The target was a nuclease from an Erysipelotrichaceae bacterium, possibly a single domain of it.

Target sequence: MNFVTYFTYKAVLNKIVDADTLDATLDLGFSVFKKVRCRLAGINAPELSTPEGKIAKQFLIETLPLNSEITVESKGYDKYGRSIAVIYFNGESINKKLLDTGHAVPYI

Starting antibody Fv, numbered sequentially along each chain: VH: EVQLQQSGAELVRAGSSVKMSCKASGYSFTKGQMNWVKQRPGQGLEWIGYIYHDPPFTKYNEKFKGKTTLTVDKSSSTAYMQLRSLTSEDSAVYFCARMSFLLDGGFEIYWGQGTTLTVSS VL: DIQMTQTTSSLSASLGDRVTISCRASQDIKKVLNWYQQKPDGTVSLLIYYAKNLQSGVPSRFSGSGSGTDYSLTISNLEQEDIATYFCQQLWRFPLTFGGGTKLEIK

All structures here were predicted, and every effect on binding was computed from them rather than measured.

## Step 1: heavy F101L and light W92F

Replacing two aromatics, with heavy F101L in CDR-H3 and light W92F in CDR-L3, was predicted to impair binding. Heavy Phe101 had rested on target Leu99 and Pro106, with a backbone hydrogen bond to target Lys96, while light Trp92 had covered target Asn44, Val105 and Tyr107. The smaller side chains may have filled these surfaces less well, but the variant could not be placed reliably, and neither replacement could be singled out. The starting design remained the parent.

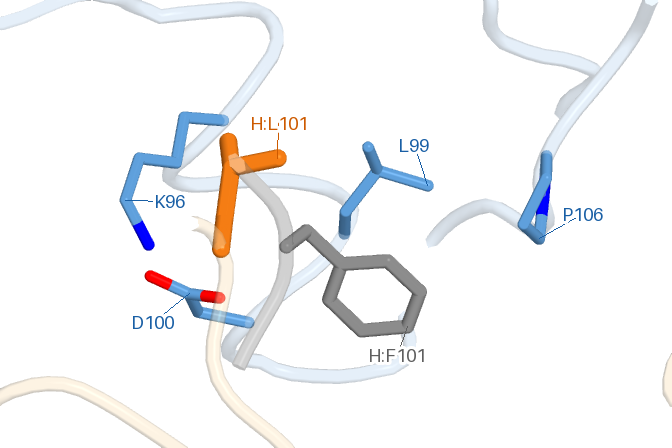
Heavy F101L laid onto the parent's pose near target Lys96, Leu99, Asp100 and Pro106, with the old side chain gray, the new one orange and the target blue. The close-ups each come from a single predicted structure, whose polar contacts are dashed; the discussion ignores those that don't recur across predictions.

## Step 2: heavy K31D

Predicted affinity rose with heavy K31D in CDR-H1. The lysine had made no lasting contact, whereas the aspartate formed a salt bridge with target Lys96. It also sat near the negative charge of target Asp100, but the attraction apparently outweighed that repulsion. This variant became the parent.

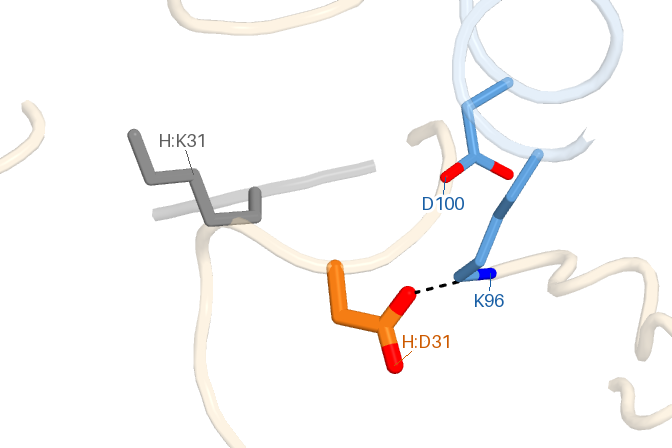
Heavy K31D with target Lys96 and Asp100.

## Step 3: heavy K59H

Heavy K59H in CDR-H2 was expected to hurt and was dropped. The lysine had only grazed target Gly102, and histidine made no consistent contact. Its shorter reach may have mattered, though so faint a contact explains little.

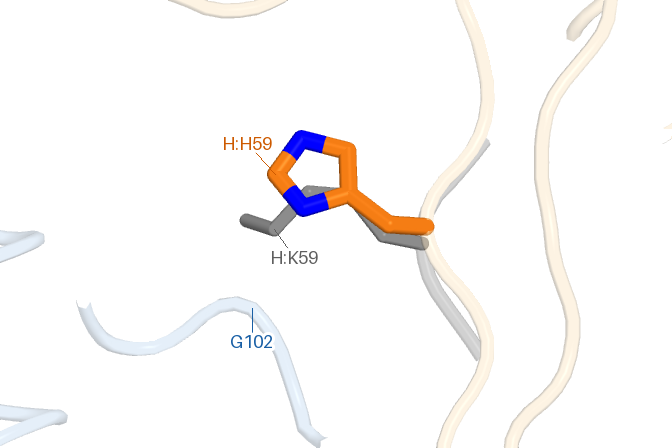
Heavy K59H with target Gly102.

## Step 4: heavy D54N

Heavy D54N in CDR-H2 left predicted affinity about level. The aspartate had no regular partner, and the asparagine gained a backbone hydrogen bond to target Lys97. Meanwhile, heavy Asp31 lost both its salt bridge to target Lys96 and its unfavorable closeness to target Asp100. These changes may have cancelled out, and the parent was retained.

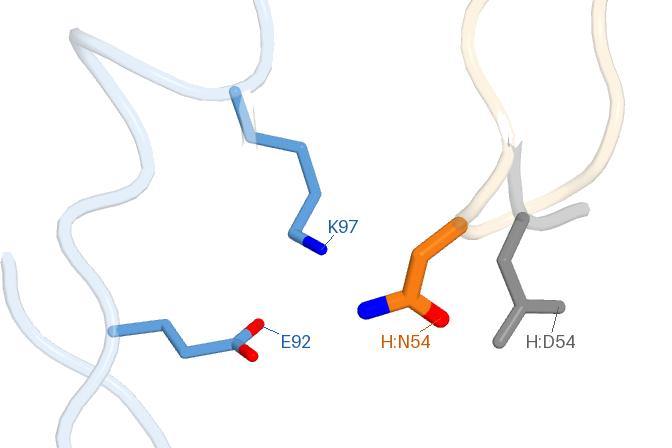
Heavy D54N with target Glu92 and Lys97.

## Step 5: heavy S100F and light Y50R

With heavy S100F in CDR-H3 and light Y50R in CDR-L2, the Fv was far less likely to bind, by the model. Heavy Ser100 had hydrogen-bonded to target Lys96, and light Tyr50 had lain against target Pro106 and Ile108. One replacement exchanged a small hydroxyl group for a bulky ring, and the other brought charge to a nonpolar patch. Either could have been costly, but there was no dependable bound structure to inspect. Both were discarded.

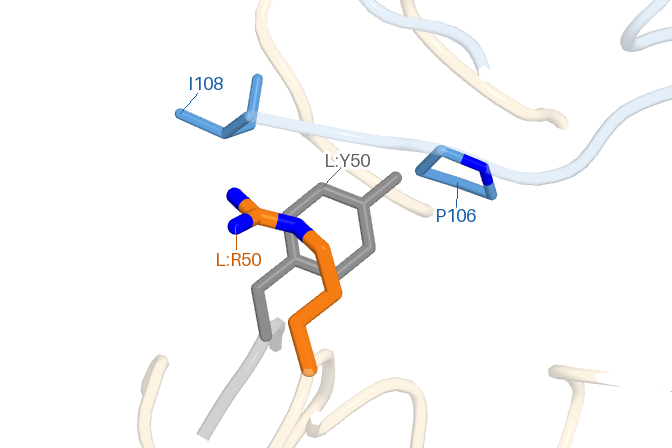
Light Y50R with target Pro106 and Ile108.

## Step 6: heavy F101W

Predicted affinity fell with heavy F101W, so phenylalanine stayed. In the parent, this CDR-H3 ring fitted against target Leu99 and Pro106 while its backbone bonded to target Lys96. With tryptophan, the model gave no trustworthy arrangement of the complex. The larger indole may not have fitted a spot that accommodated a single ring.

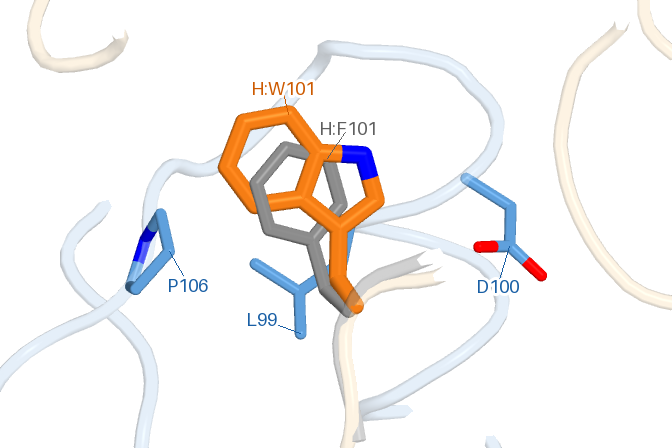
Heavy F101W with target Leu99, Asp100 and Pro106.

## Step 7: light L91I

Light L91I in CDR-L3 was predicted to improve binding. Leucine and isoleucine both just brushed target Val105 and Pro106, so the contacts did not account for the gain. Isoleucine branches closer to the backbone and might have steadied the loop. It joined heavy K31D in the parent.

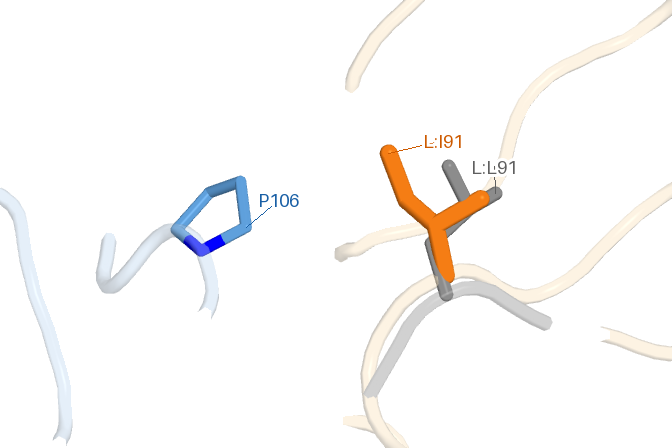
Light L91I with target Pro106.

## Step 8: heavy Y50S

The heavy Y50S variant was expected to be a much weaker binder and was set aside. This CDR-H2 tyrosine had pressed against target Thr101 and hydrogen-bonded to its backbone. Serine also carries a hydroxyl, but it held no contact, presumably because it was too short.

Light Trp92 also came away from target Asn44 and Tyr107. A new backbone hydrogen bond from heavy Gly32 to target Asp100, and packing of heavy Pro55 against target Phe59, evidently did not compensate.

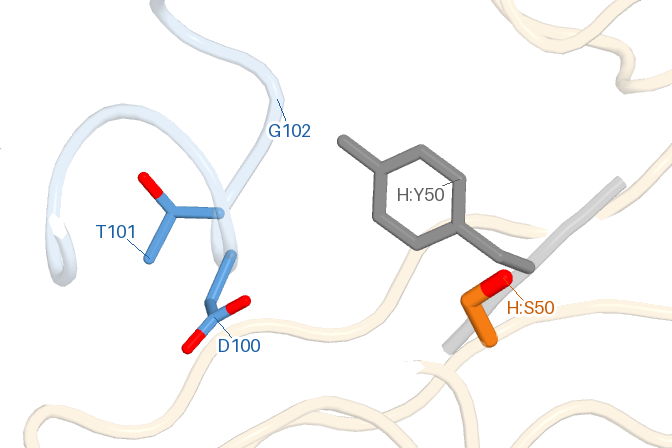
Heavy Y50S with target Asp100, Thr101 and Gly102.

## Step 9: light V32I and light Y50H

Together, light V32I in CDR-L1 and light Y50H in CDR-L2 were expected to hurt. Both original residues had contacted target Pro106 and Ile108. Histidine kept both partners, but isoleucine kept only Ile108. Elsewhere, light Trp92 lost target Asn44 and Tyr107, while heavy Leu103 gained target Asn95. The light chain may have sat less snugly on this patch, though the two effects could not be separated. Neither replacement was kept.

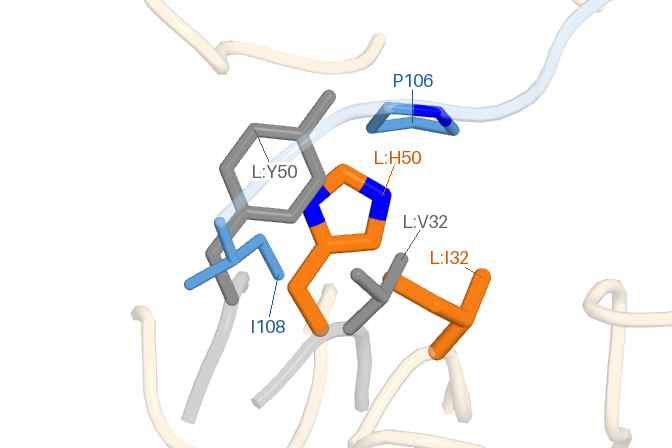
Light V32I and Y50H with target Pro106 and Ile108.

## Step 10: light W92V

Light W92V in CDR-L3 made little difference to predicted affinity, and the parent stood. Tryptophan had spanned target Asn44, Val105 and Tyr107, whereas valine merely skimmed Val105. Heavy Phe57 also lost its contact with target His103. Shedding so much packing at no clear cost suggested that the tryptophan contributed less than its footprint implied.

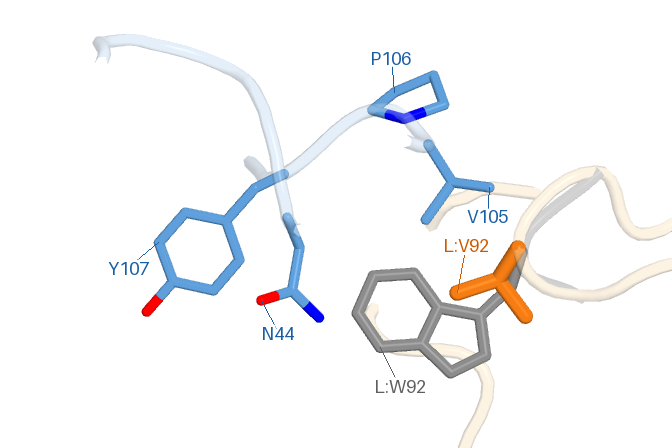
Light W92V with target Asn44, Val105, Pro106 and Tyr107.

## Step 11: light K31N

By the model, light K31N in CDR-L1 made binding less likely. Lysine and asparagine each had only glancing contact with target Ile108. The replacement removed a positive charge and shortened the side chain, but the contacts offered no explanation for the decline. Lysine was retained.

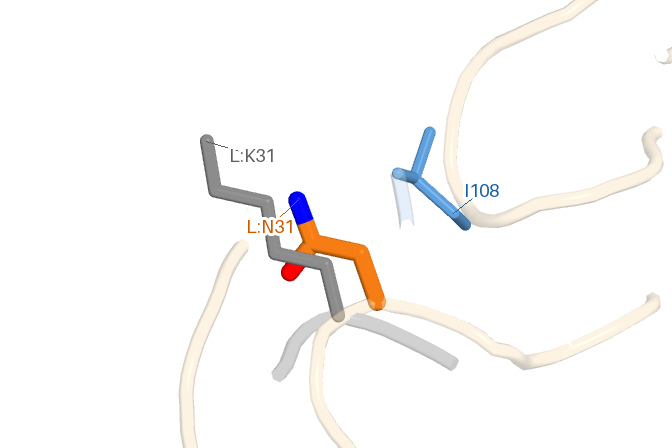
Light K31N with target Ile108.

## Step 12: heavy D104F

Heavy D104F in CDR-H3 was predicted to impair binding and was not carried forward. The aspartate had no stable target contact, while phenylalanine reached target Ala41, Lys75 and Val86, and neighboring heavy Leu103 gained target Val86 and Asn95. However, light Val32 lost target Ile108, and light Trp92 lost target Asn44 and Tyr107. The extra packing on the heavy side may have come at the expense of the light chain's fit.

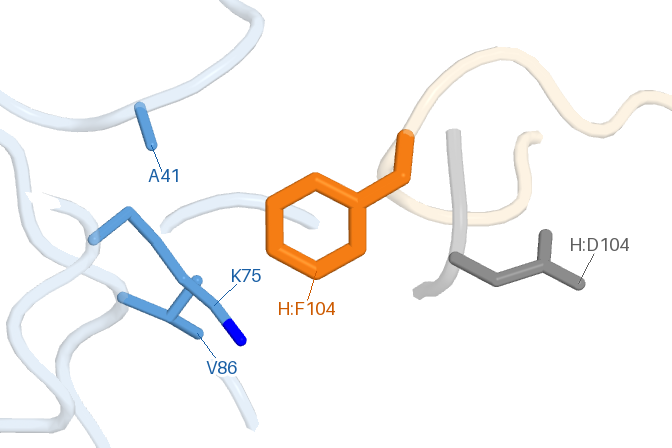
Heavy D104F with target Ala41, Lys75 and Val86.

## Step 13: heavy G32A

Adding a methyl group with heavy G32A in CDR-H1 lowered predicted affinity. Contact with target Asp100 remained marginal, but the neighbors changed. Heavy Asp31 moved away from target Asp100 and traded its salt bridge with target Lys96 for a backbone hydrogen bond, and heavy Gln33 bonded to the backbone of target Leu99. Glycine's flexibility may have allowed a better loop shape, and it stayed in the parent.

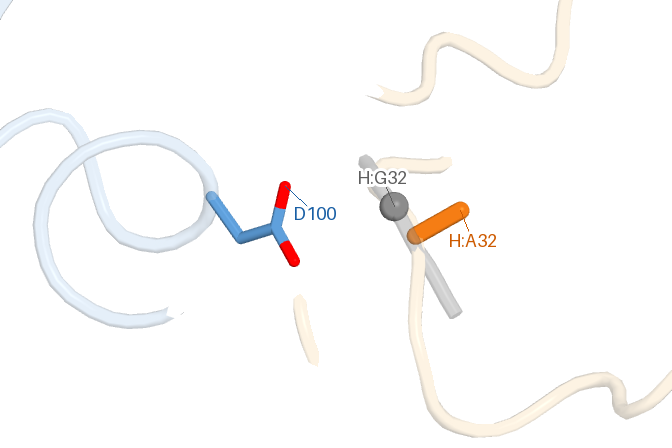
Heavy G32A with target Asp100.

## Step 14: heavy D54N

On the parent that now included light L91I, heavy D54N was expected to hurt. The aspartate still had no consistent partner, and this time the asparagine only just reached target Lys97. Heavy Gln33 gained a hydrogen bond to the backbone of target Leu99, and heavy Pro55 met target Phe59. These gains left the decline unexplained, and the replacement was dropped.

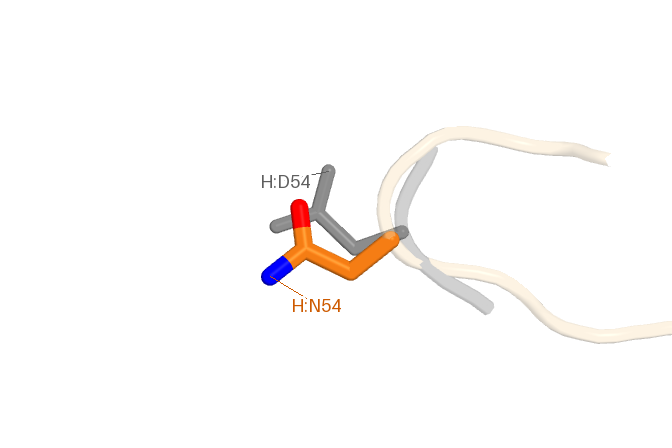
Heavy D54N, with no target residue near enough to draw.

## Step 15: heavy F57S and heavy L103D

The variant combining heavy F57S in CDR-H2 with heavy L103D in CDR-H3 was expected to be a stronger binder. Heavy Phe57 had contacted target Thr101 and His103, and serine kept only Thr101. Heavy Leu103 had leaned on target Ser93 and Lys96. The aspartate instead sat against target Tyr88 and Ser93, making a hydrogen bond to the former and a backbone hydrogen bond to the latter.

Further off, heavy Gln33 bonded to the backbone of target Leu99 and met target Asp100, heavy Tyr52 bonded to target Lys97, and heavy Asp31 no longer crowded the charge of target Asp100. In exchange, heavy Tyr50 lost its packing with target Thr101, and heavy Ser100 lost its bond to target Lys96.

A carboxylate plausibly suited this hydroxyl-bearing patch better than leucine did, but neither replacement was tested alone. Both entered the parent.

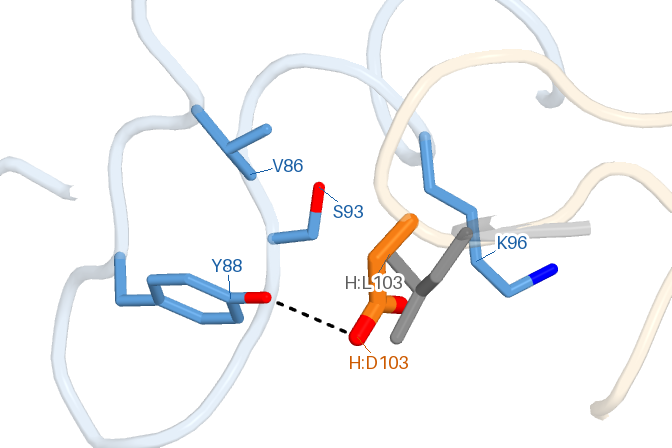
Heavy L103D with target Val86, Tyr88, Ser93 and Lys96.

## Step 16: heavy D54N

In this new background, heavy D54N was expected to be roughly neutral. The aspartate now made both a backbone hydrogen bond and a salt bridge with target Lys97. Uncharged asparagine preserved only the hydrogen bond, while heavy Ser57 gained one to the backbone of target Thr101, perhaps offsetting the loss. The parent kept its aspartate.

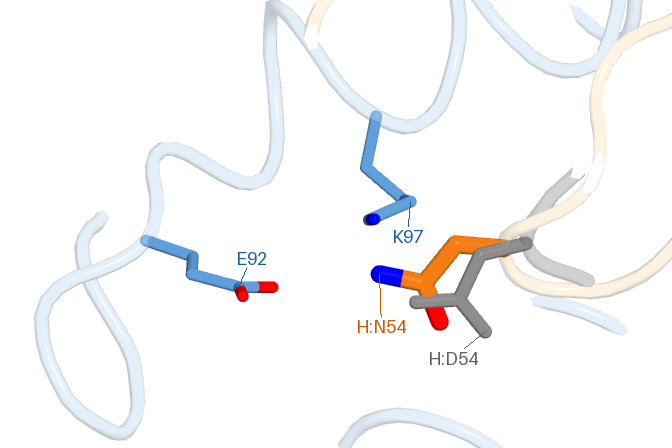
Heavy D54N beside target Glu92 and Lys97.

## Step 17: heavy L102G and light W92Q

Predicted affinity fell when heavy L102G in CDR-H3 was paired with light W92Q in CDR-L3. Heavy Gly102, like the leucine before it, scarcely met target Lys96. Light Gln92 gave up target Asn44 and Tyr107 and kept a faint touch on Val105.

The Fv also shifted on the target, breaking the hydrogen bond from heavy Tyr52 to target Asp100 and separating heavy Pro55 from target Thr101 and light Val32 from target Ile108. A looser CDR-H3 or a polar amide beside a nonpolar patch could have been responsible. Both replacements were discarded.

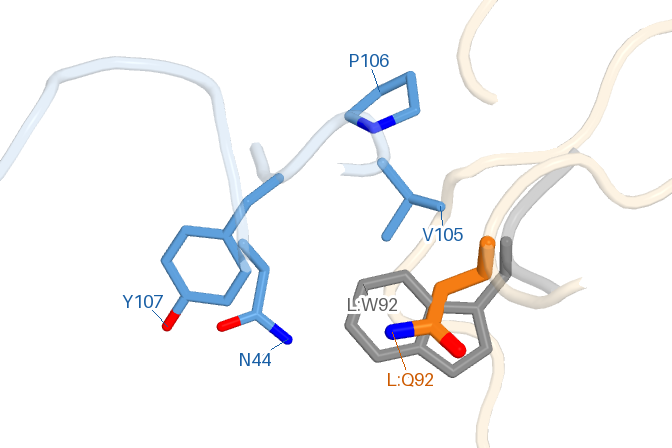
Light W92Q with target Asn44, Val105, Pro106 and Tyr107.

## Step 18: light W92V and light F94Y

Light W92V and light F94Y, both in CDR-L3, were together expected to help, and both were kept. Valine exchanged the tryptophan's coverage of target Asn44, Val105 and Tyr107 for slight contact with Val105 and Pro106. Light Phe94 had lain on target Gly102 and Val105, and tyrosine retained Val105. Heavy Ser57 gained a hydrogen bond to the backbone of target Thr101, while heavy Tyr52 lost its bond to target Asp100.

Since light W92V alone had been neutral, the tyrosine or the pairing may have supplied the gain. That earlier step used a different parent, however, and the contacts did not settle the question.

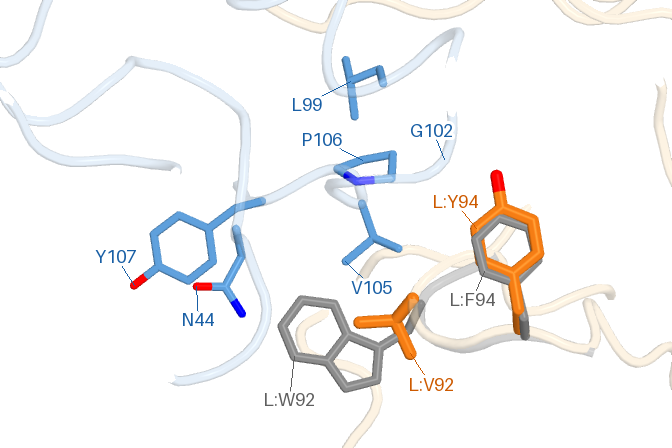
Light W92V and F94Y with target Asn44, Leu99, Gly102, Val105, Pro106 and Tyr107.

## The resulting design

The best design came from step 18 and carried heavy K31D, F57S and L103D with light L91I, W92V and F94Y. It was expected to be a much stronger binder than the starting Fv, and its interface was modelled with confidence.

Final sequence: VH: EVQLQQSGAELVRAGSSVKMSCKASGYSFTDGQMNWVKQRPGQGLEWIGYIYHDPPSTKYNEKFKGKTTLTVDKSSSTAYMQLRSLTSEDSAVYFCARMSFLDDGGFEIYWGQGTTLTVSS VL: DIQMTQTTSSLSASLGDRVTISCRASQDIKKVLNWYQQKPDGTVSLLIYYAKNLQSGVPSRFSGSGSGTDYSLTISNLEQEDIATYFCQQIVRYPLTFGGGTKLEIK

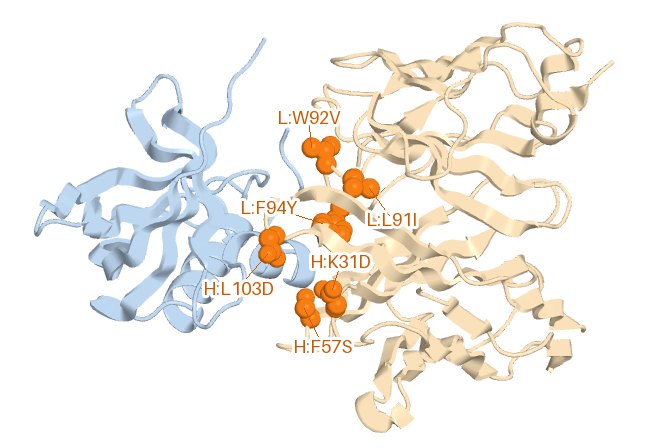
The whole final complex, with the target pale blue, the binder pale orange and side chains that differ from the start as orange spheres.

## What this target wants from a binder

On the nonpolar surface formed by target Leu99, Val105, Pro106 and Ile108, the predictions favored closely fitted rings and branched aliphatic side chains. Heavy Phe101 and light Val32, Tyr50, Ile91 and Tyr94 filled that role. Light position 92 did not need a large aromatic.

Around the target helix from Asn95 to Thr101, they favored polar partners. Heavy Asp31 paired with target Lys96, despite ending up near target Asp100 again. Heavy Tyr50 reached the backbone of target Thr101 and Gly102, and heavy Gln33, Tyr52, Asp54 and Ser57 added hydrogen bonds. Heavy Asp103, introduced alongside heavy Ser57, extended this network to target Tyr88 and Ser93.

The predictions argued most strongly against shortening heavy Tyr50 to serine and against combining heavy S100F with light Y50R. They also disfavored the bulkier residues tried at heavy positions 32, 101 and 104, and the replacements of heavy Lys59 and light Lys31, while heavy D54N never helped. More contact was no guarantee of higher predicted affinity: the favored design matched the polar groups around the helix while keeping the light chain seated on target Pro106 and Ile108.